# A minibinder for a putative bacterial pterin-4-alpha-carbinolamine dehydratase

Target sequence: MTRRRLLDEHEIDELVEAHPRWRREGDRLVAVFDFADFTAAFAWMTAVALISERLDHHPDWSNSWNHVEVRLSTHSAGGVTDLDRAWVDAVEALELTPRT

Starting binder sequence: MSSSIFSDITIEKFKRFLEKVDKEKSGELKIIYLGATAAIAIESGNPEFIKLIEEYIKKYTGKDMKEFQSDKFKLMNKNPELARKGLKEIAKDL

Computed backbone of the complex, before any changes:
Amino acid sequence: MTRRRLLDEHEIDELVEAHPRWRREGDRLVAVFDFADFTAAFAWMTAVALISERLDHHPDWSNSWNHVEVRLSTHSAGGVTDLDRAWVDAVEALELTPRT
Amino acid sequence: MSSSIFSDITIEKFKRFLEKVDKEKSGELKIIYLGATAAIAIESGNPEFIKLIEEYIKKYTGKDMKEFQSDKFKLMNKNPELARKGLKEIAKDL
């Protein structure tokens, strides 16, 4: 089992540069995703849910119609960890993730 | 660019997801497995997988992919614990 390791400020900066929709908000990462309609949003959420189950790491998120807000941290570590980075990298690589 | 974890799915592994659909006796879990397997097929970018899951969706629901996504995914939200159980079962083999 990979131990949860807090990312330093440089690593967080690199993550945000690689994935510009994401930003640091206190001890968490936040992003907004917009889709063409609810069906597209829900198909994407299903793929994200599979990633979350595989990593055993789940976001705090909400969906309204075509709009999904995601807030991600490792609560037990008190901040953003390499597990959060792995989750973001996997989700941003999804075919269904909107290009921006 | 980074590979999706779905891009390395072999035809043998994909067929095992289809077998889980076939063998599942619960209609609701079967729908959850269909939905998860459809997400895998789409994310793989493999046209053969997409063709297979479209056939399975038609076989079990009489619907095409778009109708299935529009109608059936709302039912997954109605029982979130069952949805999570089914998604976790599929995710084990990713």

All structures and binding effects described here are predicted by computation, and none has been measured.

## Mutant 1

When you put I5->V/A91->L into the binder, predicted affinity falls sharply. In the starting design, loop residue I5 rests against target R54, and A91 in helix 5 against target E53. Leucine may crowd that acidic neighbor, but the mutant cannot be placed reliably, so the cause is uncertain. The starting sequence remains the working design.

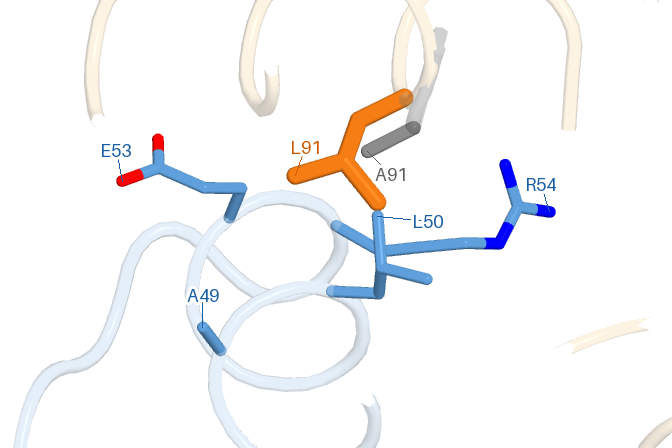
A91->L near target L50, E53 and R54, with the mutant laid onto the earlier pose, the old side chain gray, the new one orange and target residues blue. Throughout, dashed lines are the polar contacts of just the one model drawn; only those that persist from model to model count as bonds in the text.

## Mutant 2

The predicted outcome of A36->Q/L94->V is a large loss of binding. Binder A36 in helix 2 originally meets target L50, a greasy partner that may suit a long polar glutamine poorly. Binder L94 hydrogen-bonds to target R54 through its backbone, which valine could in principle also do. No dependable complex emerges, and both mutations are dropped.

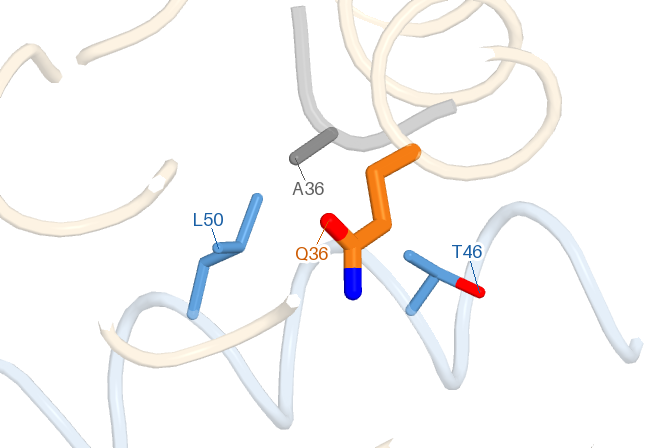
A36->Q beside target T46 and L50.

## Mutant 3

Variant E43->L/R84->K is predicted to be strongly affinity-lowering. Binder E43 in helix 2 hydrogen-bonds to the backbone of target E95 and L96, which a leucine side chain cannot do. Binder R84 forms a salt bridge with target E53; lysine keeps the charge but changes the geometry. The mutant's pose is unresolved, and it is set aside.

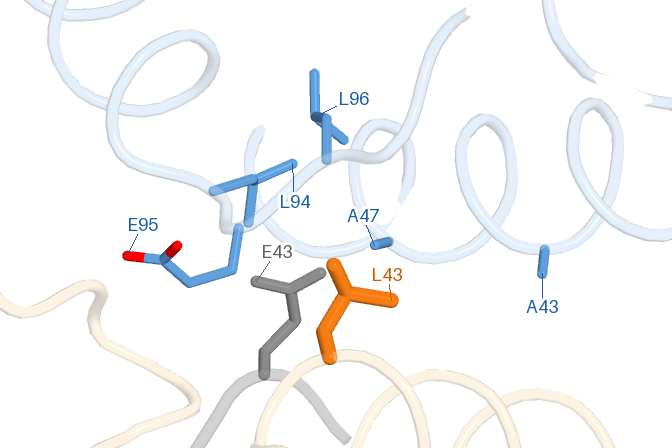
E43->L among target A47, L94, E95 and L96.

## Mutant 4

In the model, S2->F/K74->V/N77->H makes the binder hold the target about as well as before. None of these binder positions, one in the N-terminal loop and the others in helix 4, keeps a steady contact before or after, which probably explains the tolerance. The working design is unchanged.

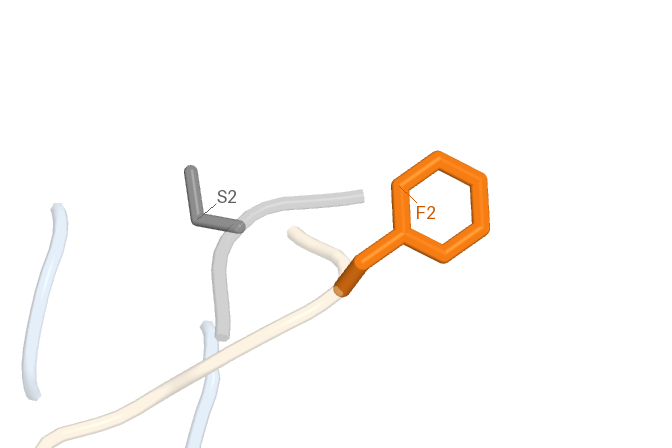
S2->F, with the old binder laid onto the new pose and no target residue close enough to draw.

## Mutant 5

Following T37->V/E43->L/F73->A, the binder is expected to bind far more weakly. Its L43 still lies against target A47, L94 and L96, but the backbone hydrogen bonds are gone, and binder I42 loses target L96. Binder position 37 stays out of contact, while A73 meets target F38 as well as F42. A new hydrogen bond from binder S2 to target E95 evidently does not compensate, and the mutant is discarded.

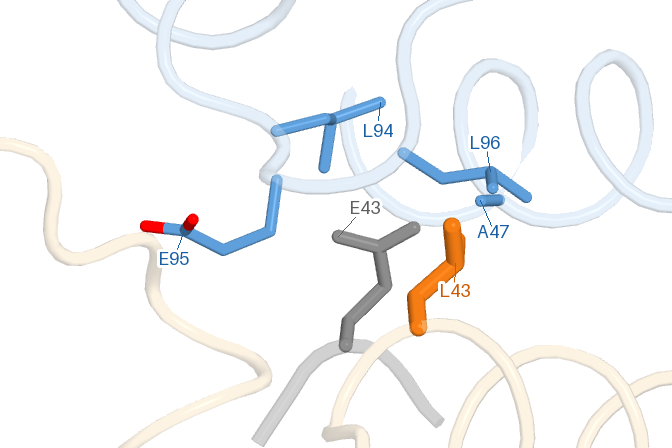
E43->L facing target A47, L94, E95 and L96.

## Mutant 6

With Q69->F/L87->Y in the binder, predicted affinity rises. In helix 4, Q69 reaches only target T39, whereas F69 also covers F42 and A43. In helix 5, L87 meets target L50, whereas Y87 extends over T46 and A49 too. Binder S4 also settles against target A93 and L94. The rings plausibly bury more of this largely nonpolar helical face, though their contributions cannot be separated. This mutant becomes the working design.

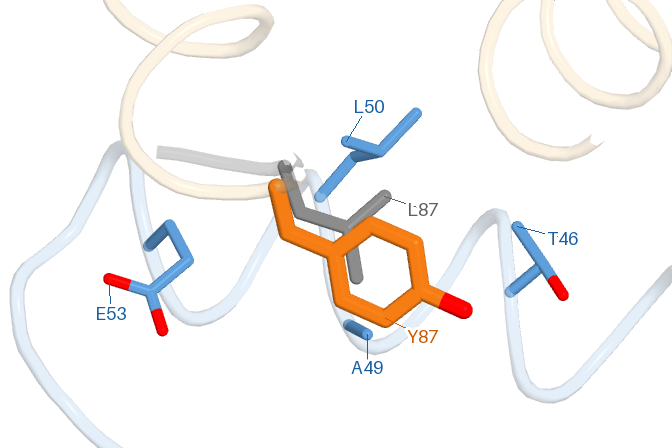
L87->Y alongside target T46, A49, L50 and E53.

## Mutant 7

The computed outcome of K66->L/F73->W is a steep drop in binding. Binder position 66 only grazes target T39 either way, and W73 meets target F38 and F42 just as phenylalanine does. Elsewhere, binder K88 gains target E53 while binder E43 loses target A47. These small shifts do not explain the drop, and neither mutation is kept.

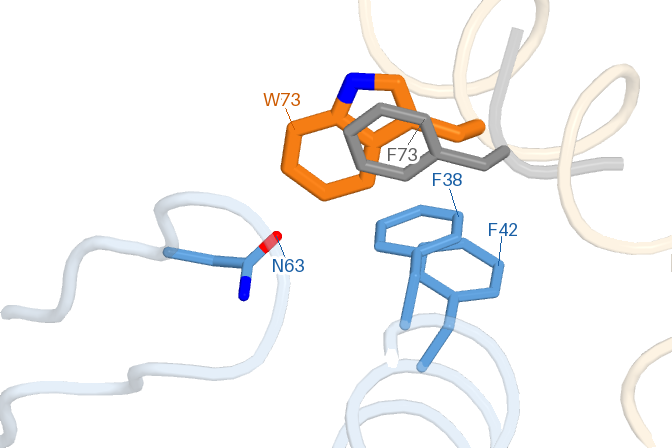
F73->W near target F38, F42 and N63.

## Mutant 8

Variant K72->W/K88->N is modelled as severely affinity-lowering. In the working design, K72 lies along target F42 and hydrogen-bonds to target T46, while K88 merely brushes target E53. A rigid indole may fit poorly where a flexible chain lay, but no trustworthy pose is available to check this. The mutant is rejected.

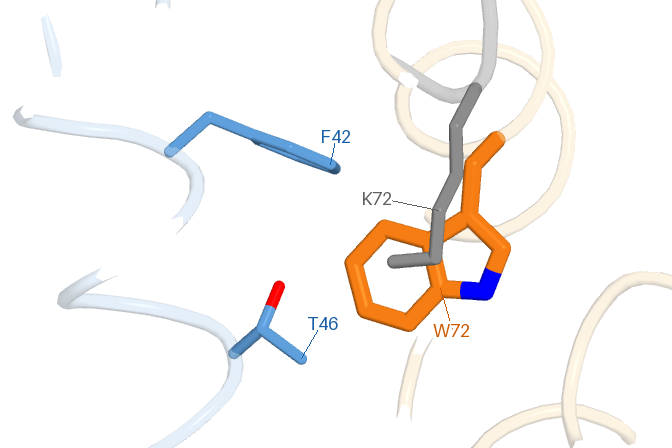
K72->W beside target F42 and T46.

## Mutant 9

By prediction, F69->M/Y87->F makes the binder much weaker. Binder M69 keeps target T39 but gives up F42 and A43, while binder F87 retains tyrosine's partners, target T46, A49 and L50. The visible loss points to position 69, although the missing hydroxyl at 87 could also matter. The working design keeps F69 and Y87.

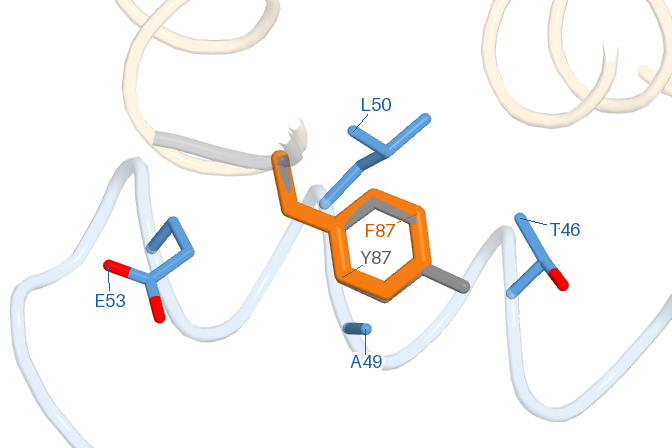
Y87->F alongside target T46, A49, L50 and E53.

## Mutant 10

Following F6->R/I90->M, modelled binding is far weaker. Binder F6 normally nestles among target A47, L50, I51 and L94, and binder I90 adjoins target L50. Burying a charged arginine in such a hydrophobic patch is a likely penalty, though the mutant's placement is too uncertain to show it. Both mutations are abandoned.

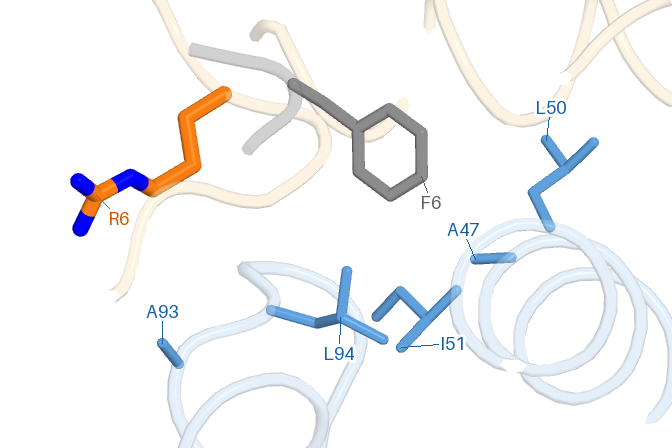
F6->R among target A47, L50, I51 and L94.

## Mutant 11

When you put I50->L/K66->S/S70->K into the binder, predicted affinity holds roughly steady. Binder position 50 in helix 3 stays off the interface, 66 still skims target T39, and K70 leans more fully on target F38 than serine does. Binder K88 gains target E53, and binder E43 loses target A47. These changes seem minor or offsetting, and the working design stands.

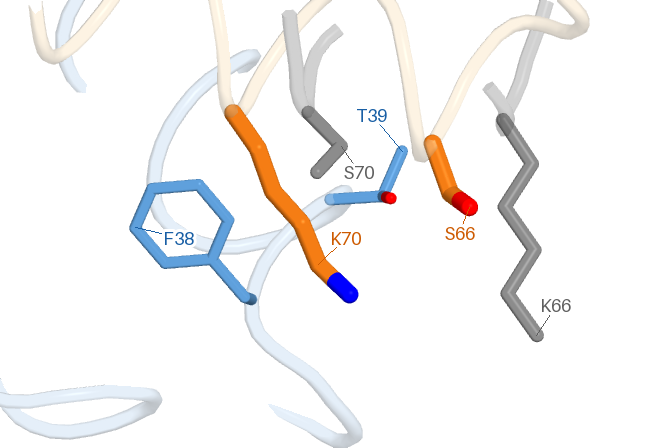
K66->S and S70->K near target F38 and T39.

## Mutant 12

The expected outcome of E43->L/S70->E is a major loss of binding. Binder L43 retains nonpolar contact with target A47 and L94 but again forfeits the hydrogen bonds to the target backbone, the likeliest cause. Binder position 70 remains at the fringe of target F38. Binder A39 loses target A47, while binder K88 gains target E53. The mutant is not retained.

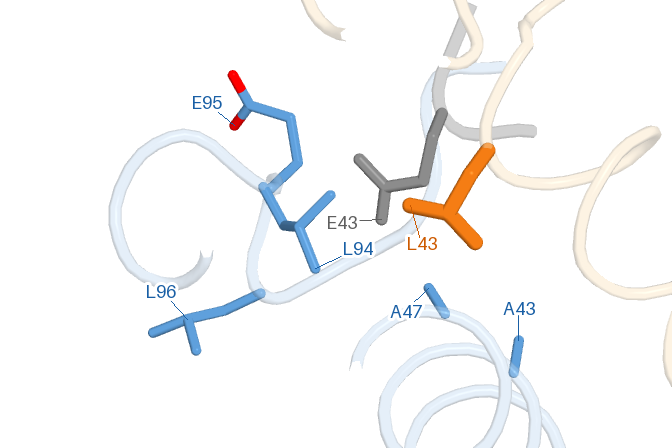
E43->L beside target A47, L94, E95 and L96.

## Mutant 13

Variant I5->V/I42->Q/E43->M is computed to be strongly affinity-lowering. Binder V5 rests on target R54, but binder Q42 gives up isoleucine's contact with target L96 and only grazes target A43. Binder M43 touches target A43, W44, A47 and L96 without the backbone hydrogen bonds. As with leucine, nonpolar contact seems a poor substitute for the carboxylate. None of these mutations is adopted.

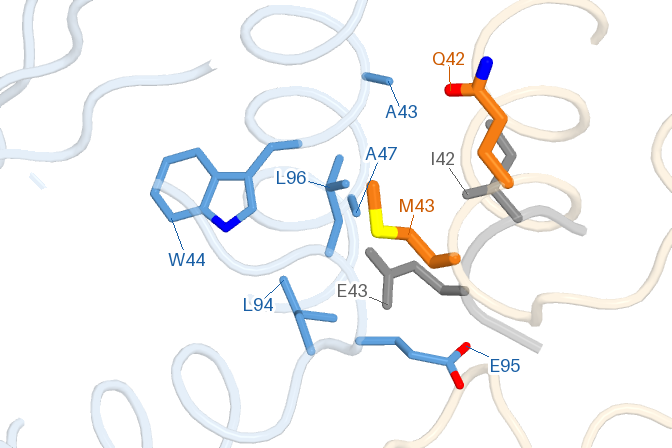
E43->M and I42->Q near target A43, W44, A47 and L96.

## Mutant 14

According to the model, A39->L/F69->M/K72->E makes the binder far weaker. Binder A39 sits close against target T46 and A47, where leucine may lack room. The mutant also removes the binder's ring at 69 and reverses its charge at 72, both beside target F42. With no reliable pose, blame cannot be divided, and the working design stays.

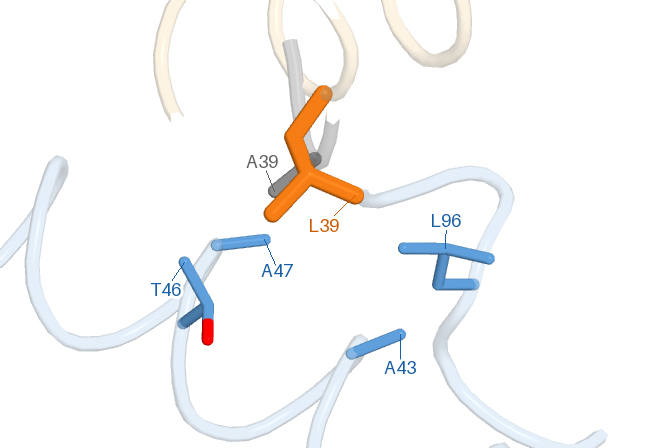
A39->L facing target A43, T46, A47 and L96.

## Mutant 15

Following F73->Y/R84->I, the binder is predicted to bind much more weakly. Isoleucine cannot reproduce the salt bridge from binder R84 to target E53, and tyrosine enlarges the binder ring that meets target F38 and F42. Either could be costly, but the mutant's position on the target is unclear. It goes no further.

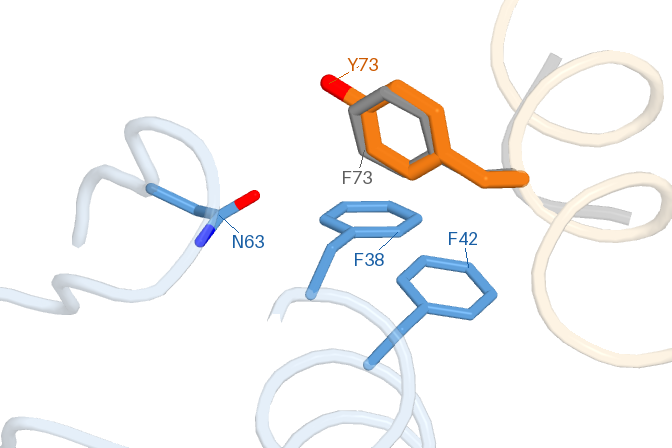
F73->Y near target F38, F42 and N63.

## Mutant 16

Put I40->M/F69->L/F73->H into the binder, and computed affinity falls. Binder M40 keeps target L50, and binder H73 keeps target F38 and F42. Binder L69, however, only skims target T39 and F42, and binder A39 and E43 both lose target A47. Looser packing probably accounts for the decline, and the mutant is set aside.

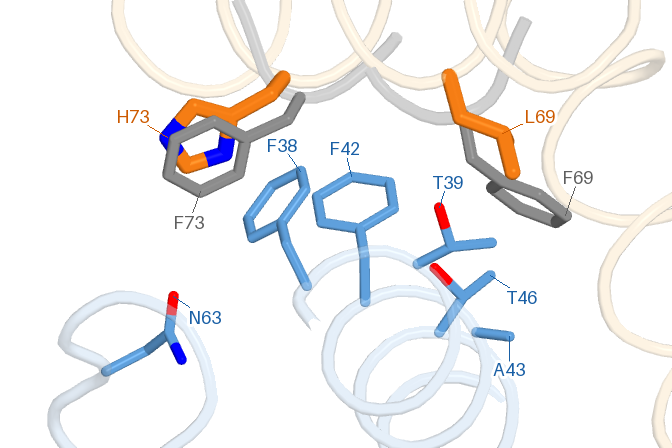
F69->L and F73->H near target F38, T39, F42 and A43.

## Mutant 17

The modelled outcome of S3->E/F69->H/F73->L is a large loss of binding. Binder position 3 stays marginal to target A93, and binder L73 preserves contact with target F38 and F42. Binder H69 reaches only target T39, and binder S4 loses target L94. Like methionine and leucine, histidine covers less target than F69, a plausible contributor. The working design is unchanged.

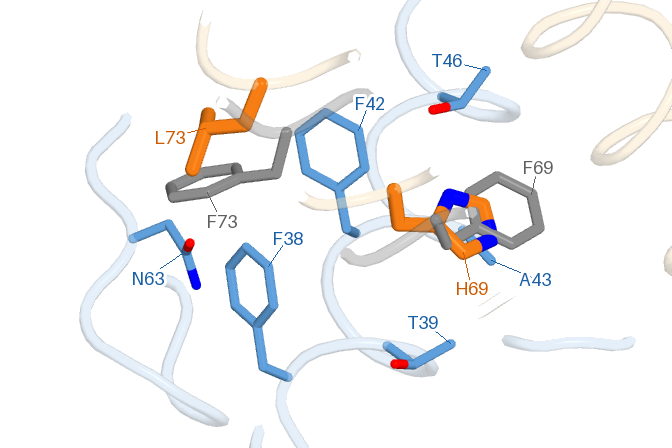
F69->H and F73->L near target F38, T39, F42 and A43.

## Mutant 18

Variant A39->Q/L94->N is predicted to be severely affinity-lowering. Glutamine, like leucine earlier, may be too large where binder A39 faces target T46 and A47. Asparagine replaces binder L94, whose backbone hydrogen-bonds to target R54. No credible arrangement emerges to distinguish their effects, and both are dropped.

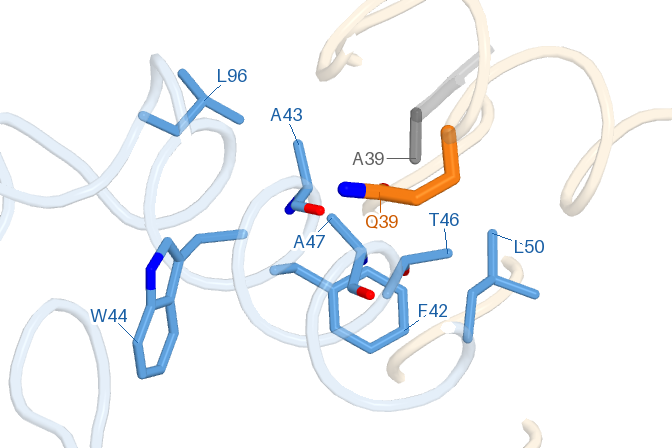
A39->Q near target A43, T46 and A47, with the mutant laid onto the earlier pose.

## Mutant 19

In the prediction, S3->N/K72->Q/F73->Q makes the binder hold the target better. Binder N3 still only brushes target A93, and binder Q72 keeps target F42 but loses the hydrogen bond to target T46. Binder Q73 keeps target F38 and F42 and adds a hydrogen bond to target N63, something seen with no other residue tried there. Binder K88 and L94 also settle against target E53 and R54, respectively. The new bond may help, though no mutant isolates it. This becomes the working design.

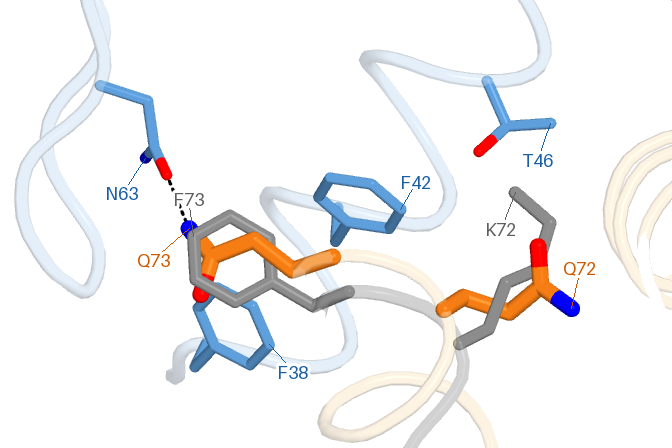
F73->Q and K72->Q near target F38, F42, T46 and N63.

## What the target wants from a binder

The best design is mutant 19, which carries S3->N/Q69->F/K72->Q/F73->Q/L87->Y and is predicted to bind far better than the start.

Final binder sequence: MSNSIFSDITIEKFKRFLEKVDKEKSGELKIIYLGATAAIAIESGNPEFIKLIEEYIKKYTGKDMKEFFSDQQKLMNKNPELARKGYKEIAKDL

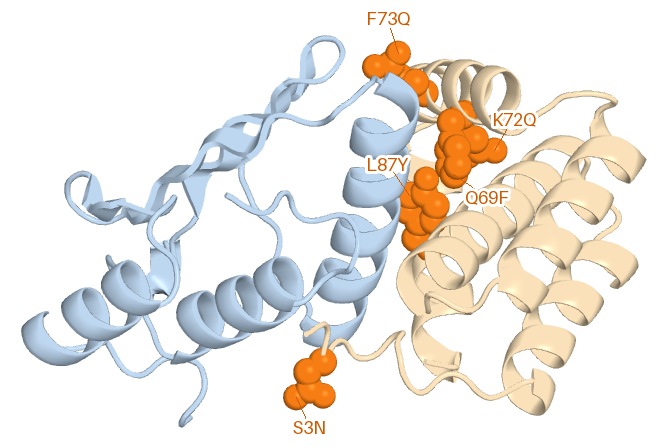
The whole final complex, with the target pale blue, the binder pale orange and side chains that differ from the start as orange spheres.

The predictions favor nonpolar coverage of the target's helical face. Binder F6, A36, I40, Y87 and I90 gather around target L50, binder I42 meets target L96, and a small alanine at binder 39 fits against target T46 and A47. Phenylalanine at binder 69 covers target T39 and A43, while binder Q72, Q73 and M76 lie against target F42.

They also favor well-placed polar partners: glutamate at binder 43 for the backbone of target E95 and L96, arginine at 84 for target E53, and glutamine at 73 for target N63.

Changes to avoid in the binder appear to be hydrophobic replacements for E43, loss of R84 or F69, larger residues at 36 or 39, and charge at 6. Since every mutant combines several mutations, these preferences remain inferences.